# Designing an antibody Fv against a HicA family toxin

The target is a bacterial addiction module toxin of the HicA family: MPKRLNAREIEAFLKKGGFVLVSQEGSHRKWMNRSTGRMVIVPMHQGKELPIGTMMSIIKGSGLSKDFFGL

The starting Fv, with the heavy and light chains each numbered sequentially: VH: QVQLQQSGAELVRPGTSVKMSCKAAGYTSTEFFMGWIKQRPGHGLEWIGDIYIDKGATNYNEKFKVKATLTADTSSVTAYMQLSSLTSEDSAIYYCTRWEPGGRAYWGQGTLVTVSA VL: DIVMTQSPSSLAMSVGQKVTLSCKSSQSLYHSGVKKNSLAWYQQKPGQSPKMLVYFASNRASGVPDRFIGSGSGTDFTLTISSVQAEDLADYFCQQSFSSTLTFGAGTKLELK

A model of the two together, with the target as the first chain:
Amino acid sequence: MPKRLNAREIEAFLKKGGFVLVSQEGSHRKWMNRSTGRMVIVPMHQGKELPIGTMMSIIKGSGLSKDFFGL
Amino acid sequence: QVQLQQSGAELVRPGTSVKMSCKAAGYTSTEFFMGWIKQRPGHGLEWIGDIYIDKGATNYNEKFKVKATLTADTSSVTAYMQLSSLTSEDSAIYYCTRWEPGGRAYWGQGTLVTVSA
Amino acid sequence: DIVMTQSPSSLAMSVGQKVTLSCKSSQSLYHSGVKKNSLAWYQQKPGQSPKMLVYFASNRASGVPDRFIGSGSGTDFTLTISSVQAEDLADYFCQQSFSSTLTFGAGTKLELK
Repeated sequence: MPKRLNAREIEAFLKKGGFVLVSQEGSHRKWMNRSTGRMVIVPMHQGKELPIGTMMSIIKGSGLSKDFFGL
Repeated sequence: QVQLQQSGAELVRPGTSVKMSCKAAGYTSTEFFMGWIKQRPGHGLEWIGDIYIDKGATNYNEKFKVKATLTADTSSVTAYMQLSSLTSEDSAIYYCTRWEPGGRAYWGQGTLVTVSA
Repeated sequence: DIVMTQSPSSLAMSVGQKVTLSCKSSQSLYHSGVKKNSLAWYQQKPGQSPKMLVYFASNRASGVPDRFIGSGSGTDFTLTISSVQAEDLADYFCQQSFSSTLTFGAGTKLELK
């Protein structure tokens, strides 16, 4: 079974990888890497795990490796 | 050409607060991070936090989360930092910085804060 | 927090000599997705603000002389000044921006012998 992270866990890894929160629009939080300029949007729907497609899209968009997220 | 202009030196008493400013002159975009750096003689450089000028989102070094409050006025492209409950440990030069993608940065001239009885 | 360790703490040099400054991080600064190290070098002269010399470990900032050469990857980085000039006498700091909590090395003071 592929491991899935909730939104809070993803955001914690994004911070470790140089991302900072720049805005929030409803339940969607926009993060930007201060160094690389990459941007990702994290949907914040309760403490539930992210759908696997959404999680992988955020990881890919971040420019950080899958290993960086403990996956 | 980006110019960061910081407010003048402050001589203040312990237990009080001080608020300093950093204006991005000659620049019309508000979509950038303004950071703040503390420098004391013999203690190197310490990052305090950043504010995203456009939306006011803040990110703090945990060490400074209680000490410092970052705000911004988007219309004047000005960042502010307030330091509370001042002690002699807060005597330092405080720089503002504009962070750009690619790791480049522009620095203000610094604001000297002296906390003295 | 990522700890940045610089060596030496100070160094006295004559004009024309080659200088190598070391900066080591407590964890890798390498972004595999963009293939860059989030490491910068700054120069600070007395009474002045820091000035960026190098970003992404090896990219010279605009207007910085060719004698300033950044290198390294992962956790080990160097700044080389190939032929020191009188105006290079300053404090030199490395800084990581890999994490959202920025940290600096303690610096190296370069003095004229």

All structures here are computed, and every effect on binding is a prediction drawn from them, not a measurement.

## Around the target's Arg34 and Ser35

The first variant combines light S38M and light L102E. In the starting design, our reference, light Ser38 hydrogen-bonds to the target's Ser35, and light Leu102 lies against the target's Arg34. The pair is predicted to diminish binding. Light Glu102 forms a salt bridge with Arg34, but light Met38 only grazes Ser35 and the pose shifts. Some contacts are gained, while those to the target's Val20, Ser35 and Thr36 from three other residues are lost, and heavy Arg104 ends up near the like-charged Arg34. That arginine already had a partner in heavy Asp50, so a second acid may not repay the disruption.

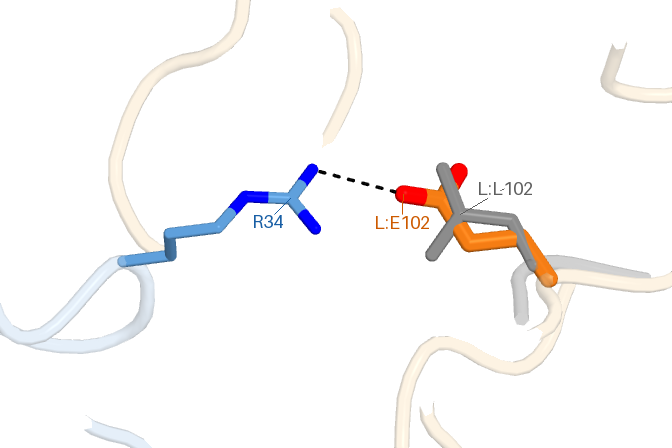
Light L102E beside Arg34, with the old binder laid onto the new pose, the old side chain gray, the new one orange and the target blue. Dashes in these pictures mark polar contacts in a single prediction; the text goes by what most predictions agree on, which may be fewer bonds.

Heavy F33S and heavy Y52D replace two aromatics: heavy Phe33 covers the target's Val20, Val22 and Arg34, and heavy Tyr52 also rests on Val22. The result is a large predicted loss, and the complex can no longer be placed reliably. A serine and an aspartate are presumably poor cover for exposed valines, though the pair doesn't tell us which mutation matters more.

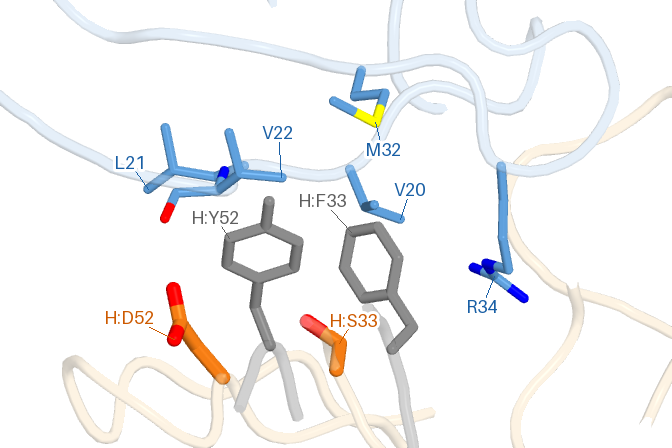
Heavy F33S and Y52D, laid onto the earlier design's pose, with the target's Val20, Leu21, Val22, Met32 and Arg34.

Light S97I removes a hydroxyl that hydrogen-bonds to the target's Ser35. Predicted binding is essentially unchanged, so the reference stays. The isoleucine makes van der Waals contact with Ser35, while heavy Trp99 comes away from Arg34. The hydrogen bond seems replaceable here, perhaps because the added surface compensates.

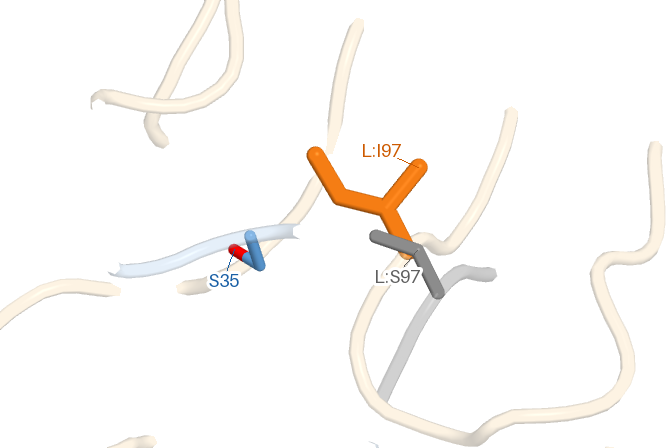
Light S97I next to the target's Ser35.

## CDR-L1 and the other loops around it

Light V34E changes a CDR-L1 valine that sits against the target's Thr36 and Arg38. This variant is predicted to bind better and becomes the reference. The glutamate keeps the Thr36 contact and forms a salt bridge with Arg38, and light Ser100 picks up the target's Gly18. The likely reason is charge complementarity: an acid now meets an arginine to which valine could offer only a nonpolar surface.

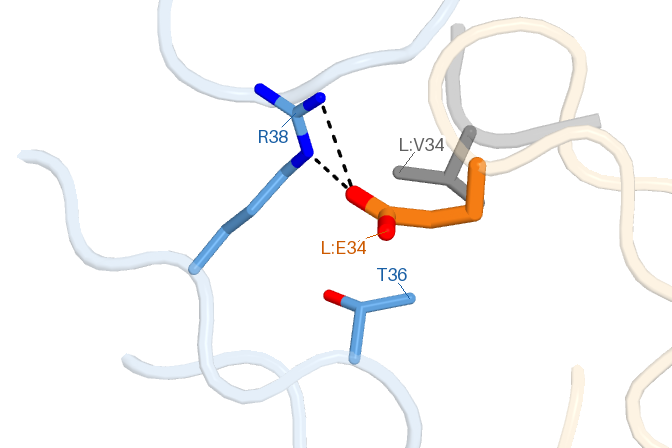
Light V34E with the target's Thr36 and Arg38.

Next come heavy N59M and light H31Q. In the reference, heavy Asn59 touches the target's Val20 and hydrogen-bonds to the backbone of Leu21, while light His31 leans on Thr36. The variant is inferior by the score. Heavy Met59 reaches Val20 and Arg34 but cannot make that hydrogen bond, and light Gln31 keeps the Thr36 contact. Elsewhere, heavy Gly103 loses a backbone bond to Ser35, and light Phe98 lets go of Gly18 and Phe68. Either mutation could be unsettling these neighboring loops.

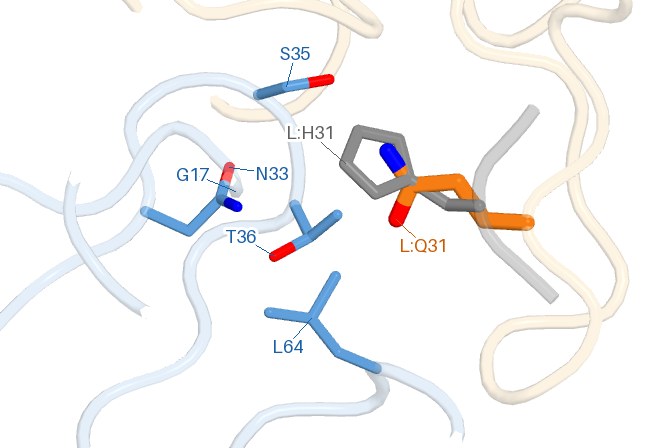
Light H31Q among the target's Gly17, Asn33, Ser35, Thr36 and Leu64.

Light S32T is paired with light F98L. Light Ser32 only brushes the target's Gly63 and Ser65; light Phe98, in CDR-L3, contacts Phe68 and makes a backbone hydrogen bond to Gly18. Together they give a predicted loss. The threonine gains a hydrogen bond to the Gly63 backbone and the leucine keeps the Gly18 bond, but the contact with Phe68 is gone. Heavy CDR-H3 also loosens around Arg34 and Ser35. Leucine may simply be too small to replace the ring.

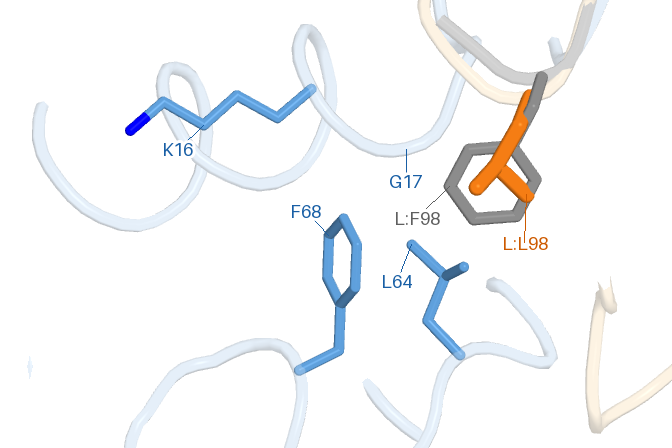
Light F98L facing the target's Lys16, Gly17, Leu64 and Phe68.

Light H31F and light S32Y alter adjacent residues, the histidine against the target's Thr36 and the serine at the fringe of Gly63 and Ser65. They are predicted to boost binding, and both are carried forward with light Glu34. Light Phe31 spreads across Asn33, Ser35, Thr36 and Leu64, while light Tyr32 lies on Ser65 and makes a backbone hydrogen bond to Gly63. The rings probably fill space between two target loops that the old side chains left loosely covered, though their contributions can't be separated.

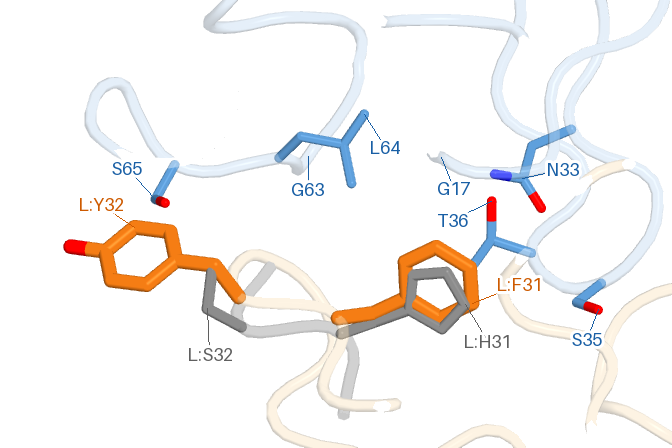
Light H31F and S32Y with the target's Asn33, Ser35, Thr36, Gly63, Leu64 and Ser65.

Heavy D54E lengthens a CDR-H2 acid that has no consistent contact with the target. The variant is level with the reference by the score and is not kept. The glutamate finds no partner either, as one might expect for a conservative change outside the contact surface.

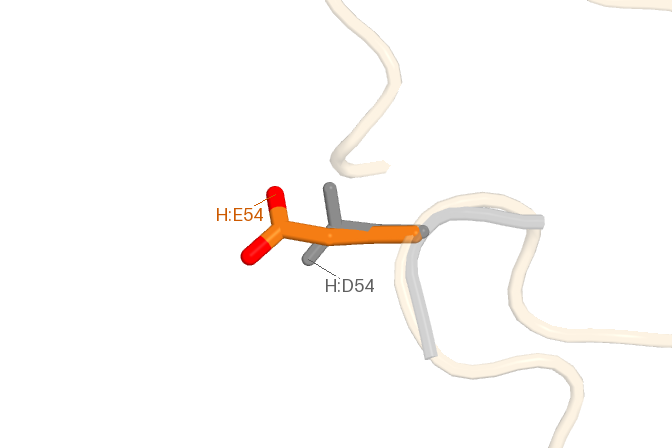
Heavy D54E, with no target residue close enough to be drawn.

Light E34D shortens the side chain that contacts the target's Thr36 and pairs with Arg38, and light S38Q replaces the serine bonded to Ser35. This combination is predicted to bind far worse. The aspartate retains the salt bridge but no longer lies along Arg38, and the glutamine only skims Ser35 and Thr36. Contacts with the target's Gly37, Asn33 and Gly17 disappear too. Shorter reach, a poorly accommodated glutamine or both could be responsible; keeping the salt bridge is not enough to protect the design.

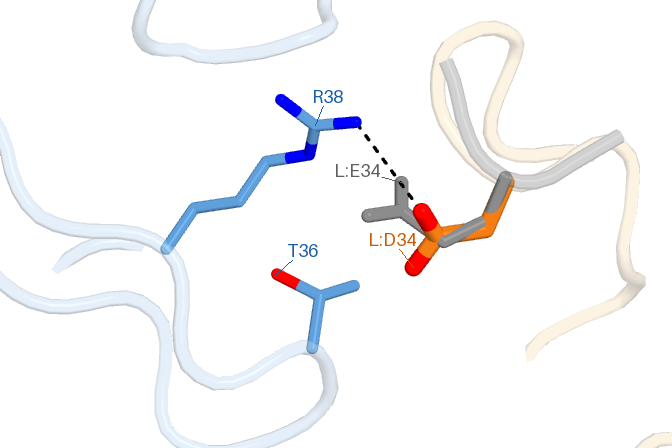
Light E34D with the target's Thr36 and Arg38.

## The Val22 strand and the Gly63 loop

Heavy Y52M and heavy K55V both fall in CDR-H2, where the tyrosine covers the target's Val22 and Met32 and the lysine hovers near Val22 and Ser23. There is no appreciable predicted change, and the reference stands. The methionine keeps both of the tyrosine's contacts, and the valine settles against Val22. This suggests that heavy position 52 needs nonpolar bulk more than a ring, consistent with the poor showing of the variant carrying aspartate there.

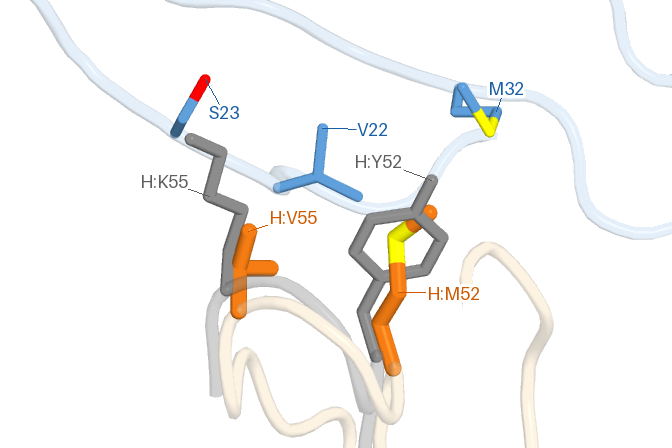
Heavy Y52M and K55V over the target's Val22, Ser23 and Met32.

Light G33Q adds a side chain to a glycine whose backbone hydrogen-bonds to the target's Gly63. It is predicted to bind about as well as the reference and is set aside. The glutamine touches Gly63, but the backbone bond goes. New contacts with the target's Leu21 and Ser35 appear to offset looser ones at Arg38, Gly17 and Leu64.

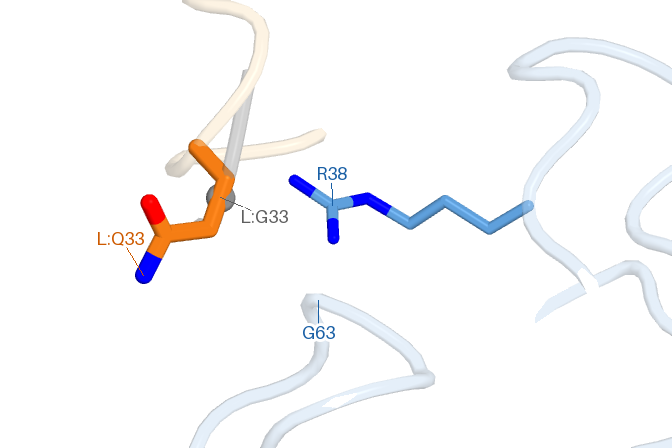
Light G33Q near the target's Arg38 and Gly63.

Heavy K55D reverses the charge of the lysine at the edge of the target's Val22 and Ser23. It is predicted to diminish binding sharply. The aspartate is just as marginal a contact, so the contacts don't explain the drop. Since valine was tolerated here alongside heavy Y52M, the added negative charge is a likelier culprit than the missing lysine. Repulsion from the target's nearby Glu25 is one possibility.

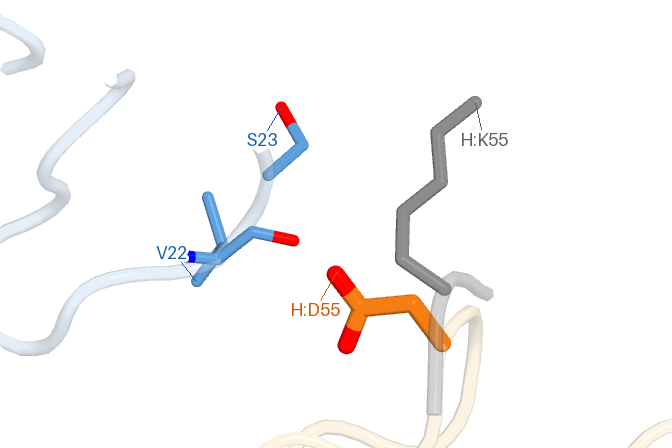
Heavy K55D near the target's Val22 and Ser23.

## CDR-L3 and the rim of the interface

Light S100A removes a hydroxyl that bonds to the backbone of the target's Lys15. The serine also touches Lys15 and Gly18, and its own backbone bonds to Lys15 and Arg34. The mutation is neutral by the score and is not adopted. Alanine gives up the side-chain bond and the Gly18 contact but keeps both backbone bonds, so the main chain probably does most of the work.

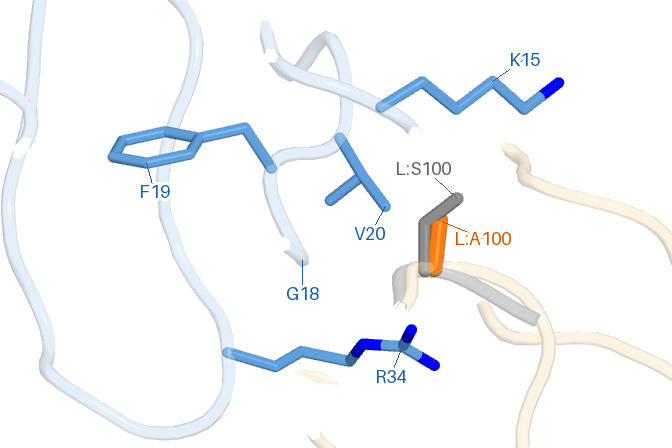
Light S100A with the target's Lys15, Gly18, Phe19, Val20 and Arg34.

Heavy A57L enlarges an alanine resting on the target's Val22. It comes with light F98I, at the phenylalanine that now contacts Gly17, Leu64 and Phe68 and bonds to the Gly18 backbone. The variant is predicted to bind worse. Heavy Leu57 extends to Leu21 and Ser23, and heavy Lys55 gains a salt bridge with the target's Glu25, but light Ile98 is left with only glancing contact with Gly17 and Gly18. As with leucine, an aliphatic residue there fails to reach Phe68, which plausibly outweighs the new heavy-chain contacts.

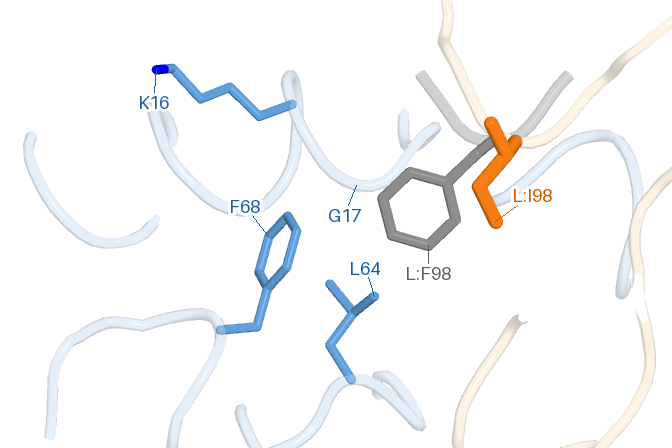
Light F98I facing the target's Lys16, Gly17, Leu64 and Phe68.

Light F98W changes the same phenylalanine, together with heavy P101A at a CDR-H3 proline that touches the target's Gly37. Predicted binding holds steady, leaving the reference in place. The tryptophan contacts Lys16, Gly17 and Phe68, although it loses Leu64 and the Gly18 bond, and light Ser100 loosens from Lys15. The alanine makes only faint contact. Of the replacements at light 98, only this aromatic one keeps Phe68 and avoids a predicted loss, which points to a preference for a ring, though each came with a second mutation.

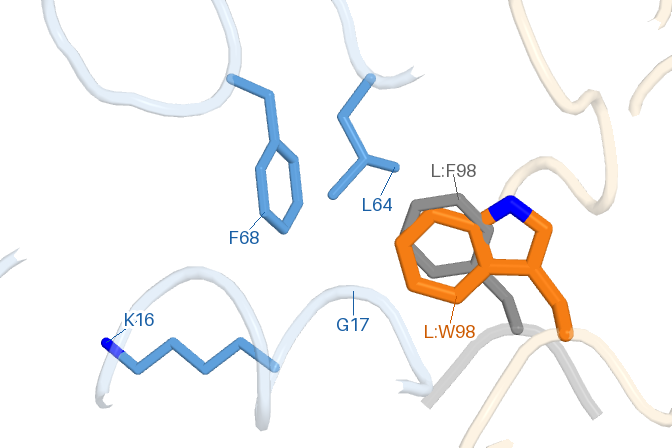
Light F98W facing the target's Lys16, Gly17, Leu64 and Phe68.

Heavy N59L replaces the asparagine against the target's Val20, and light E34Q neutralizes the glutamate that touches Thr36 and pairs with Arg38. By the score, this variant is far inferior. The leucine still meets Val20, but the glutamine keeps only Thr36, and contacts with Gly37, Gly17 and Leu64 fall away. Losing the salt bridge is the natural suspect, given the gain from light V34E alone. Still, both variants with a nonpolar residue at heavy 59 fare worse, so the leucine may contribute.

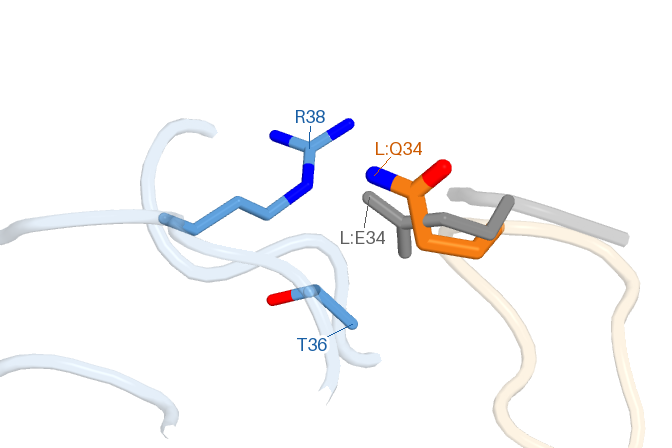
Light E34Q with the target's Thr36 and Arg38.

Light N37Y changes a CDR-L1 residue with no persistent target contact, and light S99D a serine whose backbone bonds to the target's Arg34. The outcome is a predicted gain, and both mutations join the reference. Light Asp99 now lies against Lys16, and the Arg34 bond is no longer seen; light Tyr37 stays off the target. An acid should suit the neighborhood of Lys15 and Lys16, although no salt bridge is modeled. The tyrosine might instead help by shaping its loop.

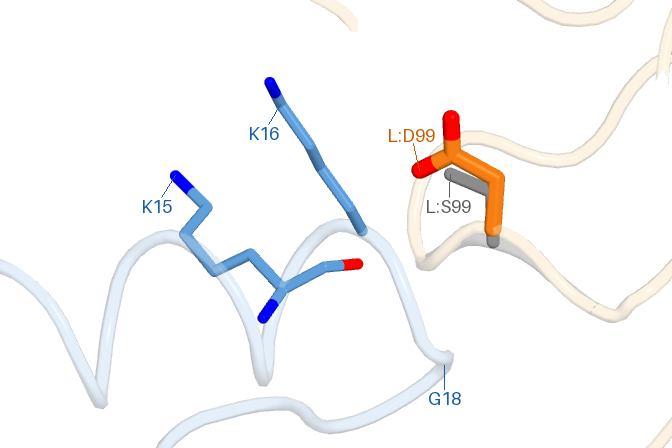
Light S99D with the target's Lys15, Lys16 and Gly18.

Heavy A105V alters a CDR-H3 residue that doesn't engage the target, while light S38L removes the hydroxyl bonded to the target's Ser35. Binding is predicted to stay about the same, and neither is kept. The valine remains out of contact and the leucine scarcely reaches Ser35. Light Phe31 trades Asn33 for Arg38 and Gly63, and backbone bonds to Gly63 and Ser35 are lost. The light Ser38 hydrogen bond therefore looks dispensable, and its loss alone probably doesn't explain the earlier variants with methionine or glutamine there.

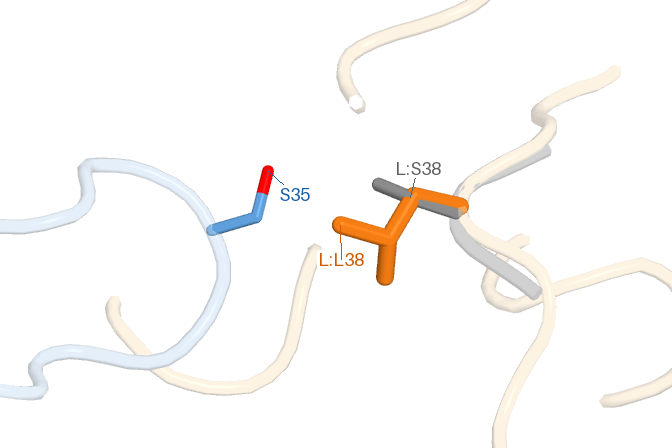
Light S38L next to the target's Ser35.

## What the target wants from a binder

The best design carries light H31F, S32Y, V34E, N37Y and S99D, with the heavy chain unchanged. It is predicted to bind far better than the start, with a confidently modeled interface.

Its sequence is: VH: QVQLQQSGAELVRPGTSVKMSCKAAGYTSTEFFMGWIKQRPGHGLEWIGDIYIDKGATNYNEKFKVKATLTADTSSVTAYMQLSSLTSEDSAIYYCTRWEPGGRAYWGQGTLVTVSA VL: DIVMTQSPSSLAMSVGQKVTLSCKSSQSLYFYGEKKYSLAWYQQKPGQSPKMLVYFASNRASGVPDRFIGSGSGTDFTLTISSVQAEDLADYFCQQSFDSTLTFGAGTKLELK

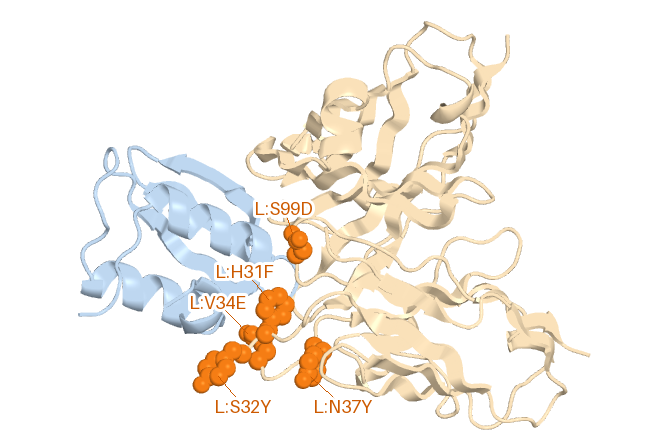
The whole final complex, with the target pale blue, the binder pale orange and the side chains that differ from the start as orange spheres.

The predictions favor nonpolar cover for the target's Val20, Val22 and Met32, supplied by heavy Phe33 and a tyrosine or methionine at heavy 52. The target's Arg34 is held by heavy Asp50, heavy Trp99 and light Leu102, and Ser35 by the backbones of heavy Gly102 and Gly103. The individual hydroxyls at light 38, 97 and 100 appear negotiable.

On the light chain, the best-supported preference is glutamate at 34, opposite the target's Arg38. The predictions also favor aromatics at light 31 and 32, spanning the Asn33–Thr36 and Gly63–Ser65 loops, and a ring at light 98 to reach Phe68. Aspartate at light 99, beside Lys16, is favored together with tyrosine at light 37.

Although the target presents several basic residues, acids are not welcome everywhere. The predictions argue against aspartate at heavy 55 and against making heavy 33 and 52 both small and polar. More tentatively, since these changes came in pairs, they disfavor an acid at light 102, a shorter or neutral replacement for light Glu34, aliphatic residues at light 98 and nonpolar ones at heavy 59.